Tuning an antibody Fv against a FAS1-like dehydratase domain

A tryptophan on one of the target's helices was the landmark of this site, where both antibody chains met beside a loop carrying histidine, arginine and glutamate. The target was a FAS1-like dehydratase domain-containing protein from Actinomycetes, possibly just one domain of it. All structures and binding changes here were computed predictions, not experimental observations.

Target sequence: MSAPTSDVTGLGMTFGTFDEGRAWIGHRSEPRRAWFPIDRSMVLYYCSLVEDANPRYWEGEDCPPGLLMSLGFAPQWVPEYLARADMMFALSVPLPGHHIINASTTTEFERRPRVGDHVSIVEEVDSISEPKTTRVGTGVFITTVSTFSDQHGEVIGRNTNVLFRYDTADSEGAS

Starting antibody: VH: EVQLLESGGGLVQPGGSLRLSCAASGFTFSSYKMNWVRQAPGKGLEWVSSINYDGDFIYYADSVKGRFTISRDNSKNTLYLQMNSLRAEDTAVYYCAGSNPYGGMDVWGQGTTVTVSS VL: DIQMTQSPSSLSASVGDRVTITCRSSQRISNNLNWYQQKPGKAPKLLIFVAKTLQSGVPSRFRGSGSETDFTLTISGLQPEDSATYYCQQHHEGKYTFGGGTKVEIK

Here is the predicted structure of the unmutated complex.
């Protein structure tokens, strides 16, 4: 049974009103450590997967910036006692909208990540739009900023992600 | 049933040591940031220490830093507080409390009493 | 460390009254503030988190407001069971701080 404060809907989404969700603007998560530090194998498998031939990655200690975005993902399986809630604030903030679509993502770097970095992640709710109607439905855009820092607390980069939480036009009374 | 149960309190002399335990059940312990919060007789609440999900982030109040050590064992659903070099001002009821992902301490134990006197 | 100044330290009010408790932080903490209720002999109970979000099972007469440095807990229509001590608590950065508490007594 999940914790008494969790309202899990199968996708980890929390539902509420626009006013309830907007009260969360500025809320910042506790830091969480990426499951693994960046190592050579991780870099090489990533470069092989995306076919990045740059010698800086194959022959050096640089890490592709794109790998940074993957560090927040859990392994496919962990023992139950290591399970943790890797919640996305775009889903965990109480908001209307039963469907999601990623509208944009932008990453800015203070430095290139390197082999040996053990990254920590802090997520903040940056903004929540007024209700909007788009081609896919009616809902709100939620913008979150994830700050990636090294094991010394120095910022590596920031990811700004915009997710649209919506209900389809048909479900809003259109047949 | 969600439950936190503290144990290990007692009477101890100044300079002594105690180890508190907090057994968790009825929820996914590894998903909670865990806290020790104490309350001296007739006084308010004082946060003592916190430990994140897998132990990577640990924080202490200045009043206990260097003397107390928080730890957790997620395989046993247990939180610990090792208290060394105890002082009279450490006398309090010690609560185990779990923070949900949104930062609220929404699970509390009933507390265990630590009395430091000669 | 972030200091939390809570006022008043105690108050006495009648059933049905509106009571207001304030909490000020020494730094801007956005909305990273919780409110707790503690009855004599019992562990604290979470009332409000994210400054304004009511915890499940908490009566709607409790309301949180404010942001950044100034926060307020309001009890509209005070009930006998609301006799308790109330604490604010910040969790903006890794070290947490409680306010000094406000004891609410029924006349």
């Amino acid at each position: 049974m999940s914790a008494p404060t969790s309202d899990v809907t199968g996708l980890g989404m929390t539902f509420g009103t626009f006013d309830e969700g907007r009260a969360w603007i500025g809320h910042r998560s506790e830091p969480r450590r990426a499951w693994f530090p960046i190592d050579r194998s991780m870099v090489l498998y990533y470069c092989s997967l995306v076919e990045d031939a740059n010698p800086r990655y194959w022959e050096g200690e640089d890490c592709p910036p794109g790998l940074l975005m993957s560090l927040g993902f859990a392994p496919q399986w962990v023992p139950e006692y290591l399970a943790r809630a890797d919640m996305m604030f775009a889903l965990s903030v109480p908001l209307p909208g039963h469907h999601i679509i990623n509208a944009s993502t932008t990453t800015e770097f203070e430095r290139r990540p390197r082999v040996g970095d053990h990254v920590s992640i802090v997520e903040e709710v940056d903004s929540i739009s007024e209700p909007k109607t788009t081609r896919v439905g009616t809902g709100v855009f939620i913008t979150t900023v994830s700050t990636f820092s090294d094991q010394h607390g120095e910022v590596i980069g920031r990811n700004t992600n915009v997710l649209f939480r919506y209900d389809t036009a048909d479900s809003e009374g259109a047949s | 049933e969600v439950q936190l149960l503290e144990s290990g309190g007692g009477l101890v002399q100044p300079g002594g040591s105690l180890r508190l335990s907090c057994a968790a059940s009825g929820f996914t312990f590894s998903s909670y940031k865990m806290n020790w919060v104490r309350q001296a007789p007739g006084k308010g609440l004082e946060w003592v220490s916190s430990i994140n999900y897998d132990g990577d982030f640990i924080y202490y109040a200045d009043s206990v830093k260097g003397r107390f050590t928080i730890s957790r064992d997620n395989s046993k659903n247990t939180l610990y507080l090792q208290m060394n070099s105890l002082r009279a001002e450490d006398t309090a009821v010690y609560y185990c409390a779990g923070s949900n992902p949104y930062g609220g301490m929404d699970v509390w134990g009933q507390g265990t009493t630590v009395t430091v006197s000669s | 460390d972030i200091q939390m100044t809570q006022s008043p330290s105690s108050l006495s009010a009648s059933v049905g009254d509106r009571v207001t408790i304030t909490c000020r932080s020494s730094q801007r903490i956005s909305n990273n503030l919780n409110w707790y209720q503690q009855k004599p002999g019992k562990a604290p109970k979470l009332l409000i988190f994210v400054a304004k979000t009511l915890q499940s099972g908490v009566p709607s007469r409790f309301r949180g407001s404010g942001s950044e440095t100034d926060f307020t807990l309001t009890i509209s229509g005070l009930q006998p069971e609301d006799s308790a001590t109330y604490y604010c608590q910040q969790h903006h950065e890794g070290k947490y701080t409680f306010g000094g508490g406000t004891k609410v007594e029924i006349k």

Numbering runs sequentially along each chain. Antibody residues are marked heavy-chain or light-chain, and all others belong to the target. At the start, the light chain lay along the stretch from A23 to H27, with heavy-chain Y102 reaching in beside W24. The heavy chain also covered E30 to R33 and Y81 to M87.

The first variant, light-chain H to Y at position 92, scored above the starting design. The histidine in CDR-L3 had only grazed R28, whereas the tyrosine rested against it, and new hydrogen bonds formed nearby to H27, E30 and the R28 backbone. The larger ring probably gave the long arginine side chain a better surface to lie on. This became the running best.

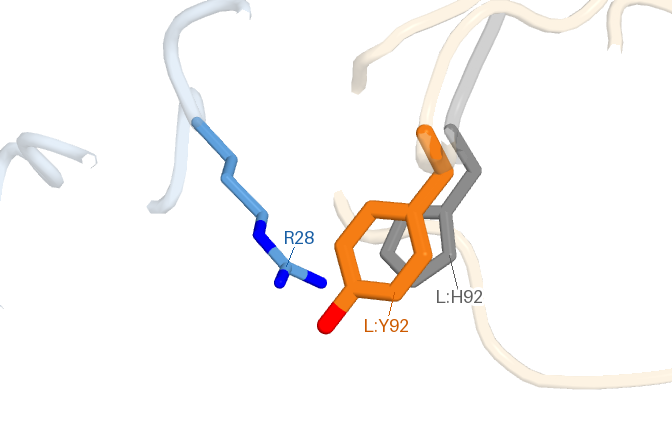
Light-chain H to Y at position 92 beside R28, with the old side chain gray, the new one orange and target residues blue. In every panel, a dashed line is a polar contact in that particular model; some don't hold up in repeat predictions, and the text doesn't count them.

Heavy-chain P to F at position 101 scored about level with the running best and was not kept. The CDR-H3 proline had touched M1 and M87, while the phenylalanine spread across A85, D86, M87, F89 and S92. Heavy-chain Y102 lost its own contact with M87, so the ring may have traded one interaction for another.

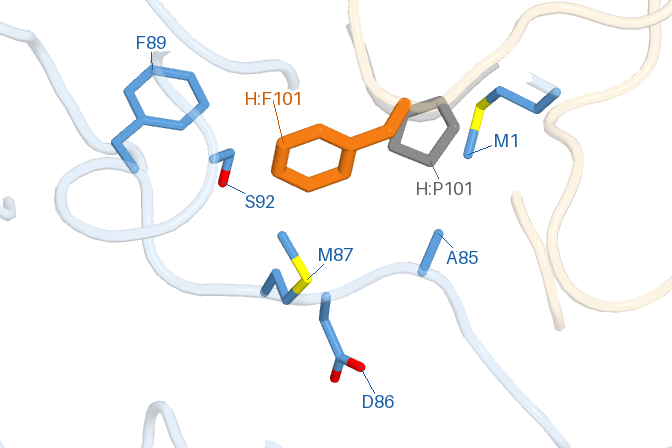
Heavy-chain P to F at position 101, with target M1, A85, D86, M87, F89 and S92.

The next variant combined heavy-chain T to I at position 28 with light-chain N to Y at 31, N to Y at 32 and S to R at 56, and it scored far below the running best. The complex could not be placed reliably, so its contacts were unknown. Both CDR-L1 asparagines had hydrogen-bonded to the target between A23 and R28. Two tyrosines may have crowded that stretch, but no substitution could be blamed individually.

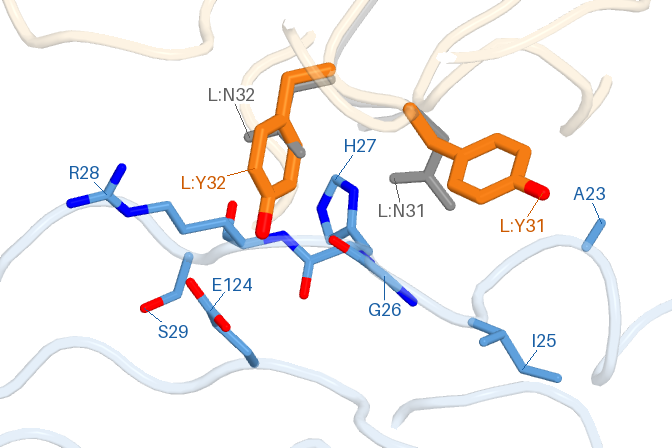
Light-chain N to Y at positions 31 and 32, overlaid on the earlier pose near target A23, I25 to S29 and E124.

Light-chain N to V at position 31, made alone, scored above the running best and replaced it. The asparagine had hydrogen-bonded to H27 and to the backbone of A23, W24, I25 and H27. Valine gave all that up and simply leaned on H27. Buried polar groups must shed their water, so those bonds may have been worth less than a compact nonpolar fit.

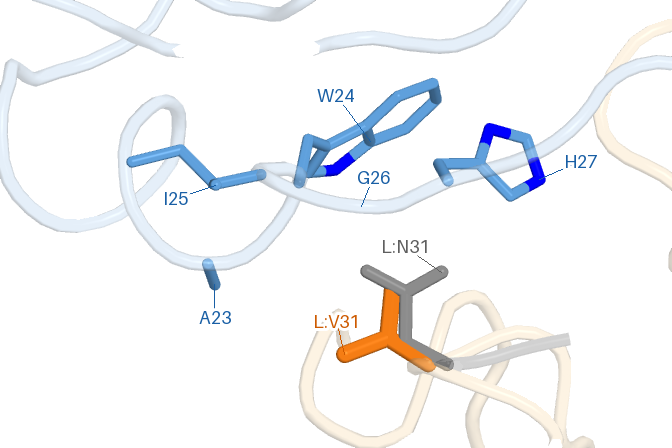
Light-chain N to V at position 31, with target A23 through H27.

Pairing heavy-chain Y to F at position 59 with light-chain T to I at 53 gave a score below the running best. Either heavy-chain ring only brushed P31. The CDR-L2 threonine, however, had hydrogen-bonded to W24, and isoleucine offered only nonpolar contact with A23 and W24. That lost bond was a plausible cause, though it was not tested separately.

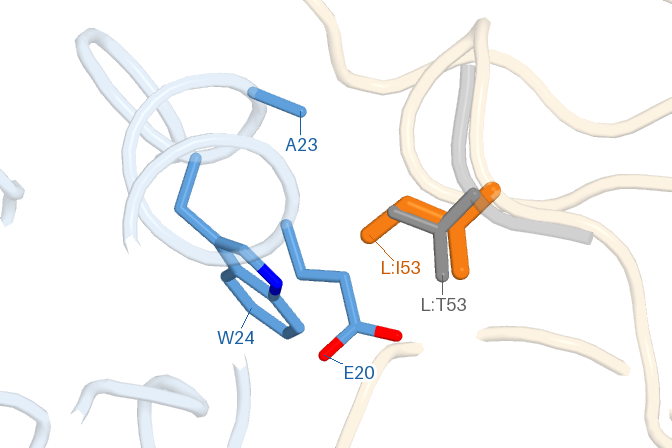
Light-chain T to I at position 53, with target E20, A23 and W24.

A variant with heavy-chain S to T at position 31 and Y to M at 102, plus light-chain S to A at 30 and V to T at 50, fell far below the running best. Heavy-chain T31 still touched R84, and heavy-chain M102 kept W24 but lost the backbone hydrogen bond to H27. Light-chain A30 had no hydroxyl for the G26 backbone, and light-chain T50 no longer reached H27. Light-chain F49 and T53 also let go of W24, suggesting a general loosening around the tryptophan.

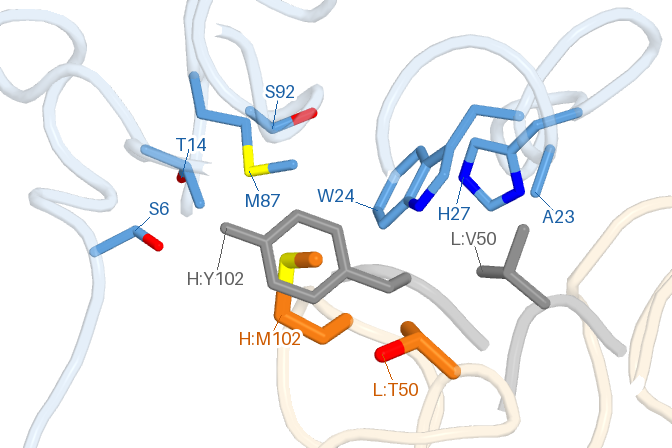
Heavy-chain Y to M at position 102 and light-chain V to T at 50, with target residues including W24, H27, M87 and S92.

Heavy-chain F to W at position 57, together with light-chain N to Y at 32, F to W at 49 and T to N at 53, scored far below the running best too. No trustworthy arrangement emerged. Heavy-chain F57 had lain against P31, R32, R33 and S120, light-chain N32 against R28, and light-chain F49 and T53 against W24. Enlarging so many fitted side chains may have overfilled the interface.

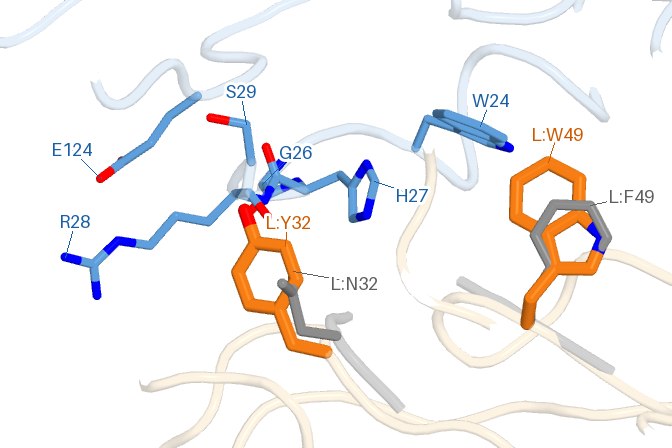
Light-chain N to Y at position 32 and F to W at 49, overlaid on the earlier pose near target W24, G26 to S29 and E124.

Next came heavy-chain N to K at position 52 and F to K at 57, with light-chain Y to F at 92 and at 96, for a score far below the running best. The binding mode was too uncertain to read. Heavy-chain N52 had hydrogen-bonded to the P31 backbone and light-chain Y96 to E30, which phenylalanine cannot do. The lysines may also have been repelled by R32 and R33.

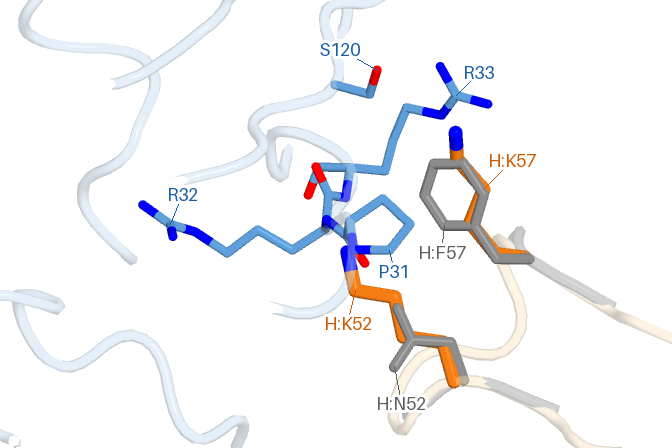
Heavy-chain F to K at position 57 and N to K at 52, overlaid on the earlier pose near target P31, R32, R33 and S120.

Heavy-chain T to W at position 28 and Y to A at 102, joined by light-chain N to K at 32 and Y to K at 92, scored far below the running best, again without a dependable structure. Alanine removed the ring that had met W24, and both lysines replaced residues touching the positively charged R28. Either could have hurt, as could the added bulk near E80 and A83.

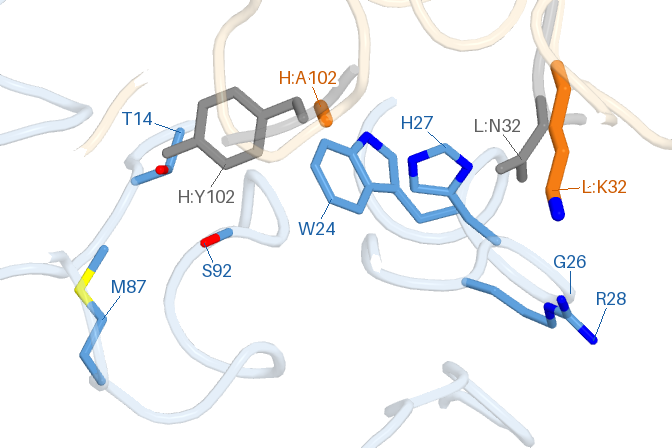
Heavy-chain Y to A at position 102 and light-chain N to K at 32, with target residues including W24, H27 and R28.

Another variant changed heavy-chain Y to D at position 53, D to S at 56, N to G at 100 and Y to L at 102, and scored above the running best. The new CDR-H2 aspartate added a salt bridge to R84, where tyrosine had only made contact. The serine stayed against R33 without the old salt bridge, and neither asparagine nor glycine steadily touched the target. Leucine preserved the contacts with W24 and S92, though not the backbone bond to H27. All four were carried forward, with the credit unresolved.

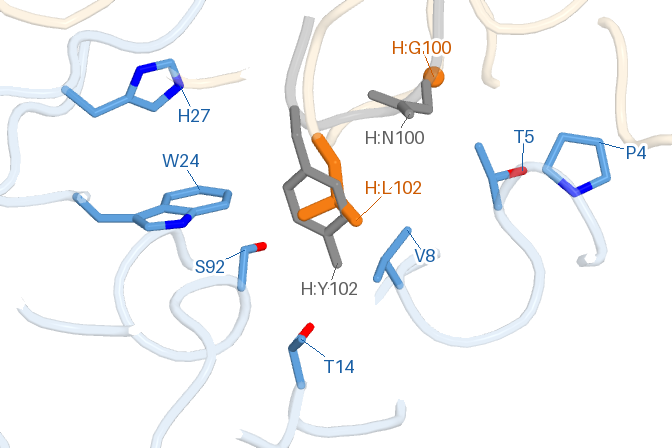
Heavy-chain Y to L at position 102 and N to G at 100, with target residues including W24, H27 and S92.

Heavy-chain D to R at position 53 then scored below the new running best. Arginine found a salt bridge with D86, but put a positive charge beside R84, the aspartate's former partner. Heavy-chain S31 also lost its hold on A83 and A85. Repulsion from R84 probably outweighed the new pairing.

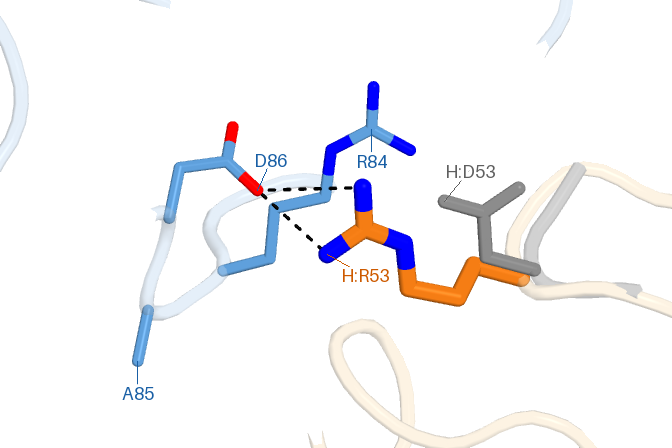
Heavy-chain D to R at position 53, with target R84, A85 and D86.

With light-chain H to N at position 91, the score was essentially unchanged, and the histidine stayed. It had touched H27 and hydrogen-bonded to E30, while asparagine merely skimmed E30. Those contacts apparently contributed little.

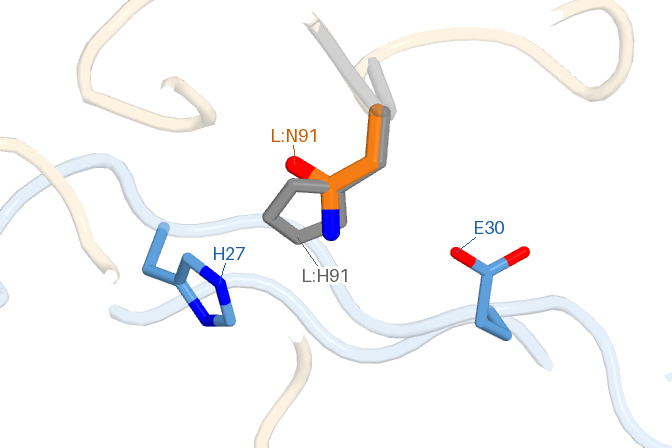
Light-chain H to N at position 91, with target H27 and E30.

Heavy-chain D to F at position 54 scored far below the running best. Phenylalanine still touched R84 but could not replace the aspartate's salt bridge, and the backbone bond between heavy-chain S31 and A83 disappeared. As a single substitution, this was good evidence that the predictions depended on the charge pair.

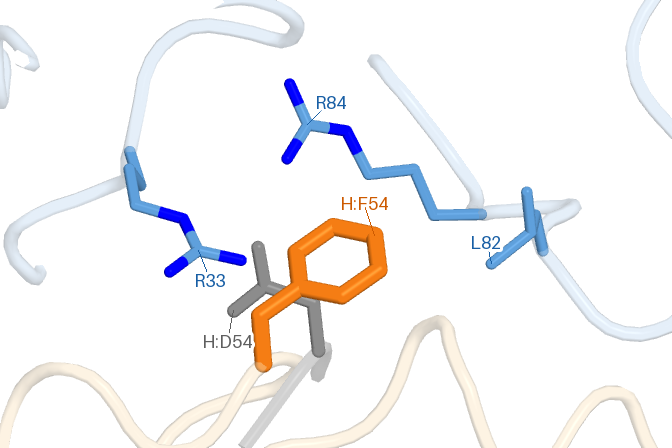
Heavy-chain D to F at position 54, with target R33, L82 and R84.

Heavy-chain D to V at position 106 scored on a par with the running best and was set aside. The aspartate had no lasting target contact, and valine reached P4, a peripheral touch that seemed to add little.

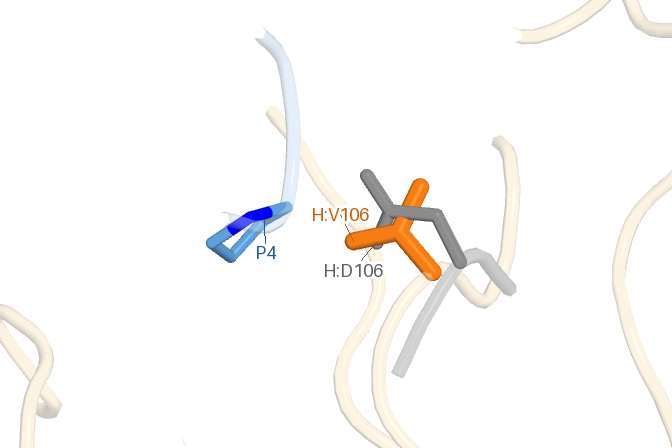
Heavy-chain D to V at position 106, with target P4.

Heavy-chain G to Y at position 104 with light-chain S to T at 30 scored above the running best, and both were kept. Threonine retained serine's hydrogen bond to the G26 backbone and fitted more closely against that residue, while light-chain V31 now reached W24. Neither heavy-chain residue steadily touched the target, although the tyrosine could have helped indirectly by shaping CDR-H3.

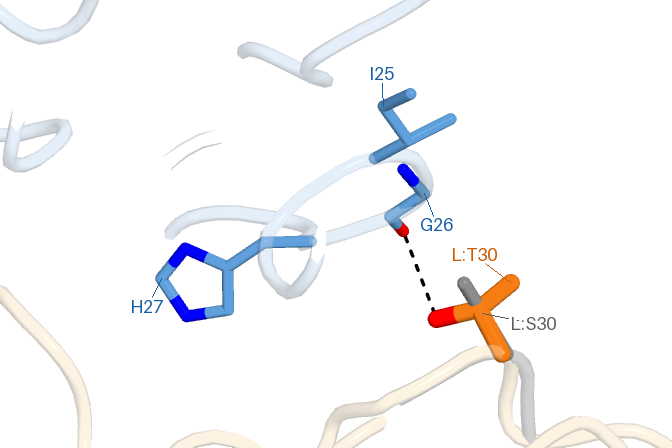
Light-chain S to T at position 30, with target I25, G26 and H27.

Light-chain S to N at position 56 made no appreciable difference to the score and was not adopted. Neither side chain stayed in contact with the target.

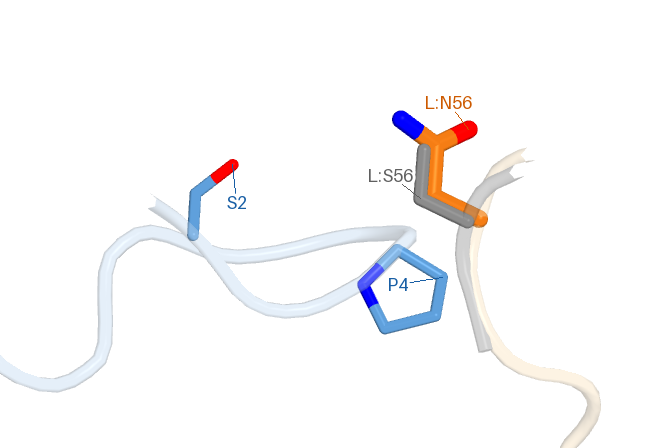
Light-chain S to N at position 56, with target S2 and P4.

The best design overall carried heavy-chain D53, S56, G100, L102 and Y104, and light-chain T30, V31 and Y92. It scored far above the start, with a confidently predicted interface. In that structure, heavy-chain L102 made the backbone bond to H27, and heavy-chain D53 touched R84 without a salt bridge.

Final antibody: VH: EVQLLESGGGLVQPGGSLRLSCAASGFTFSSYKMNWVRQAPGKGLEWVSSINDDGSFIYYADSVKGRFTISRDNSKNTLYLQMNSLRAEDTAVYYCAGSGPLGYMDVWGQGTTVTVSS VL: DIQMTQSPSSLSASVGDRVTITCRSSQRITVNLNWYQQKPGKAPKLLIFVAKTLQSGVPSRFRGSGSETDFTLTISGLQPEDSATYYCQQHYEGKYTFGGGTKVEIK

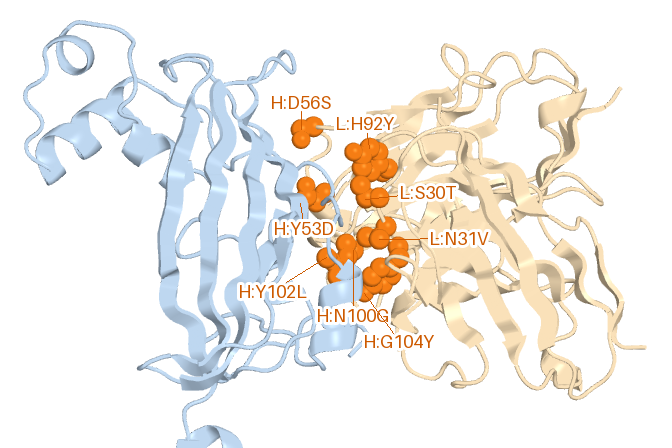
The final complex, with the target pale blue, the antibody pale orange and side chains that differ from the start as orange spheres.

The predictions favored a nonpolar cradle for W24 and H27, built from light-chain V31, F49 and V50 and heavy-chain L102, edged by hydroxyls at light-chain positions 30 and 53. They favored tyrosine at light-chain 92 against R28 and, most clearly, aspartate at heavy-chain 54 for R84. The best design also retained heavy-chain K33 and light-chain Y96 for E30, heavy-chain F57 across P31 to R33, and light-chain N32 for the R28 backbone. The predictions argued against positive charge beside R84 and against swapping its salt bridge for a ring. More tentatively, since these changes came only in groups, they disfavored lysines near the other arginines and bulky aromatics at light-chain 31 and 32.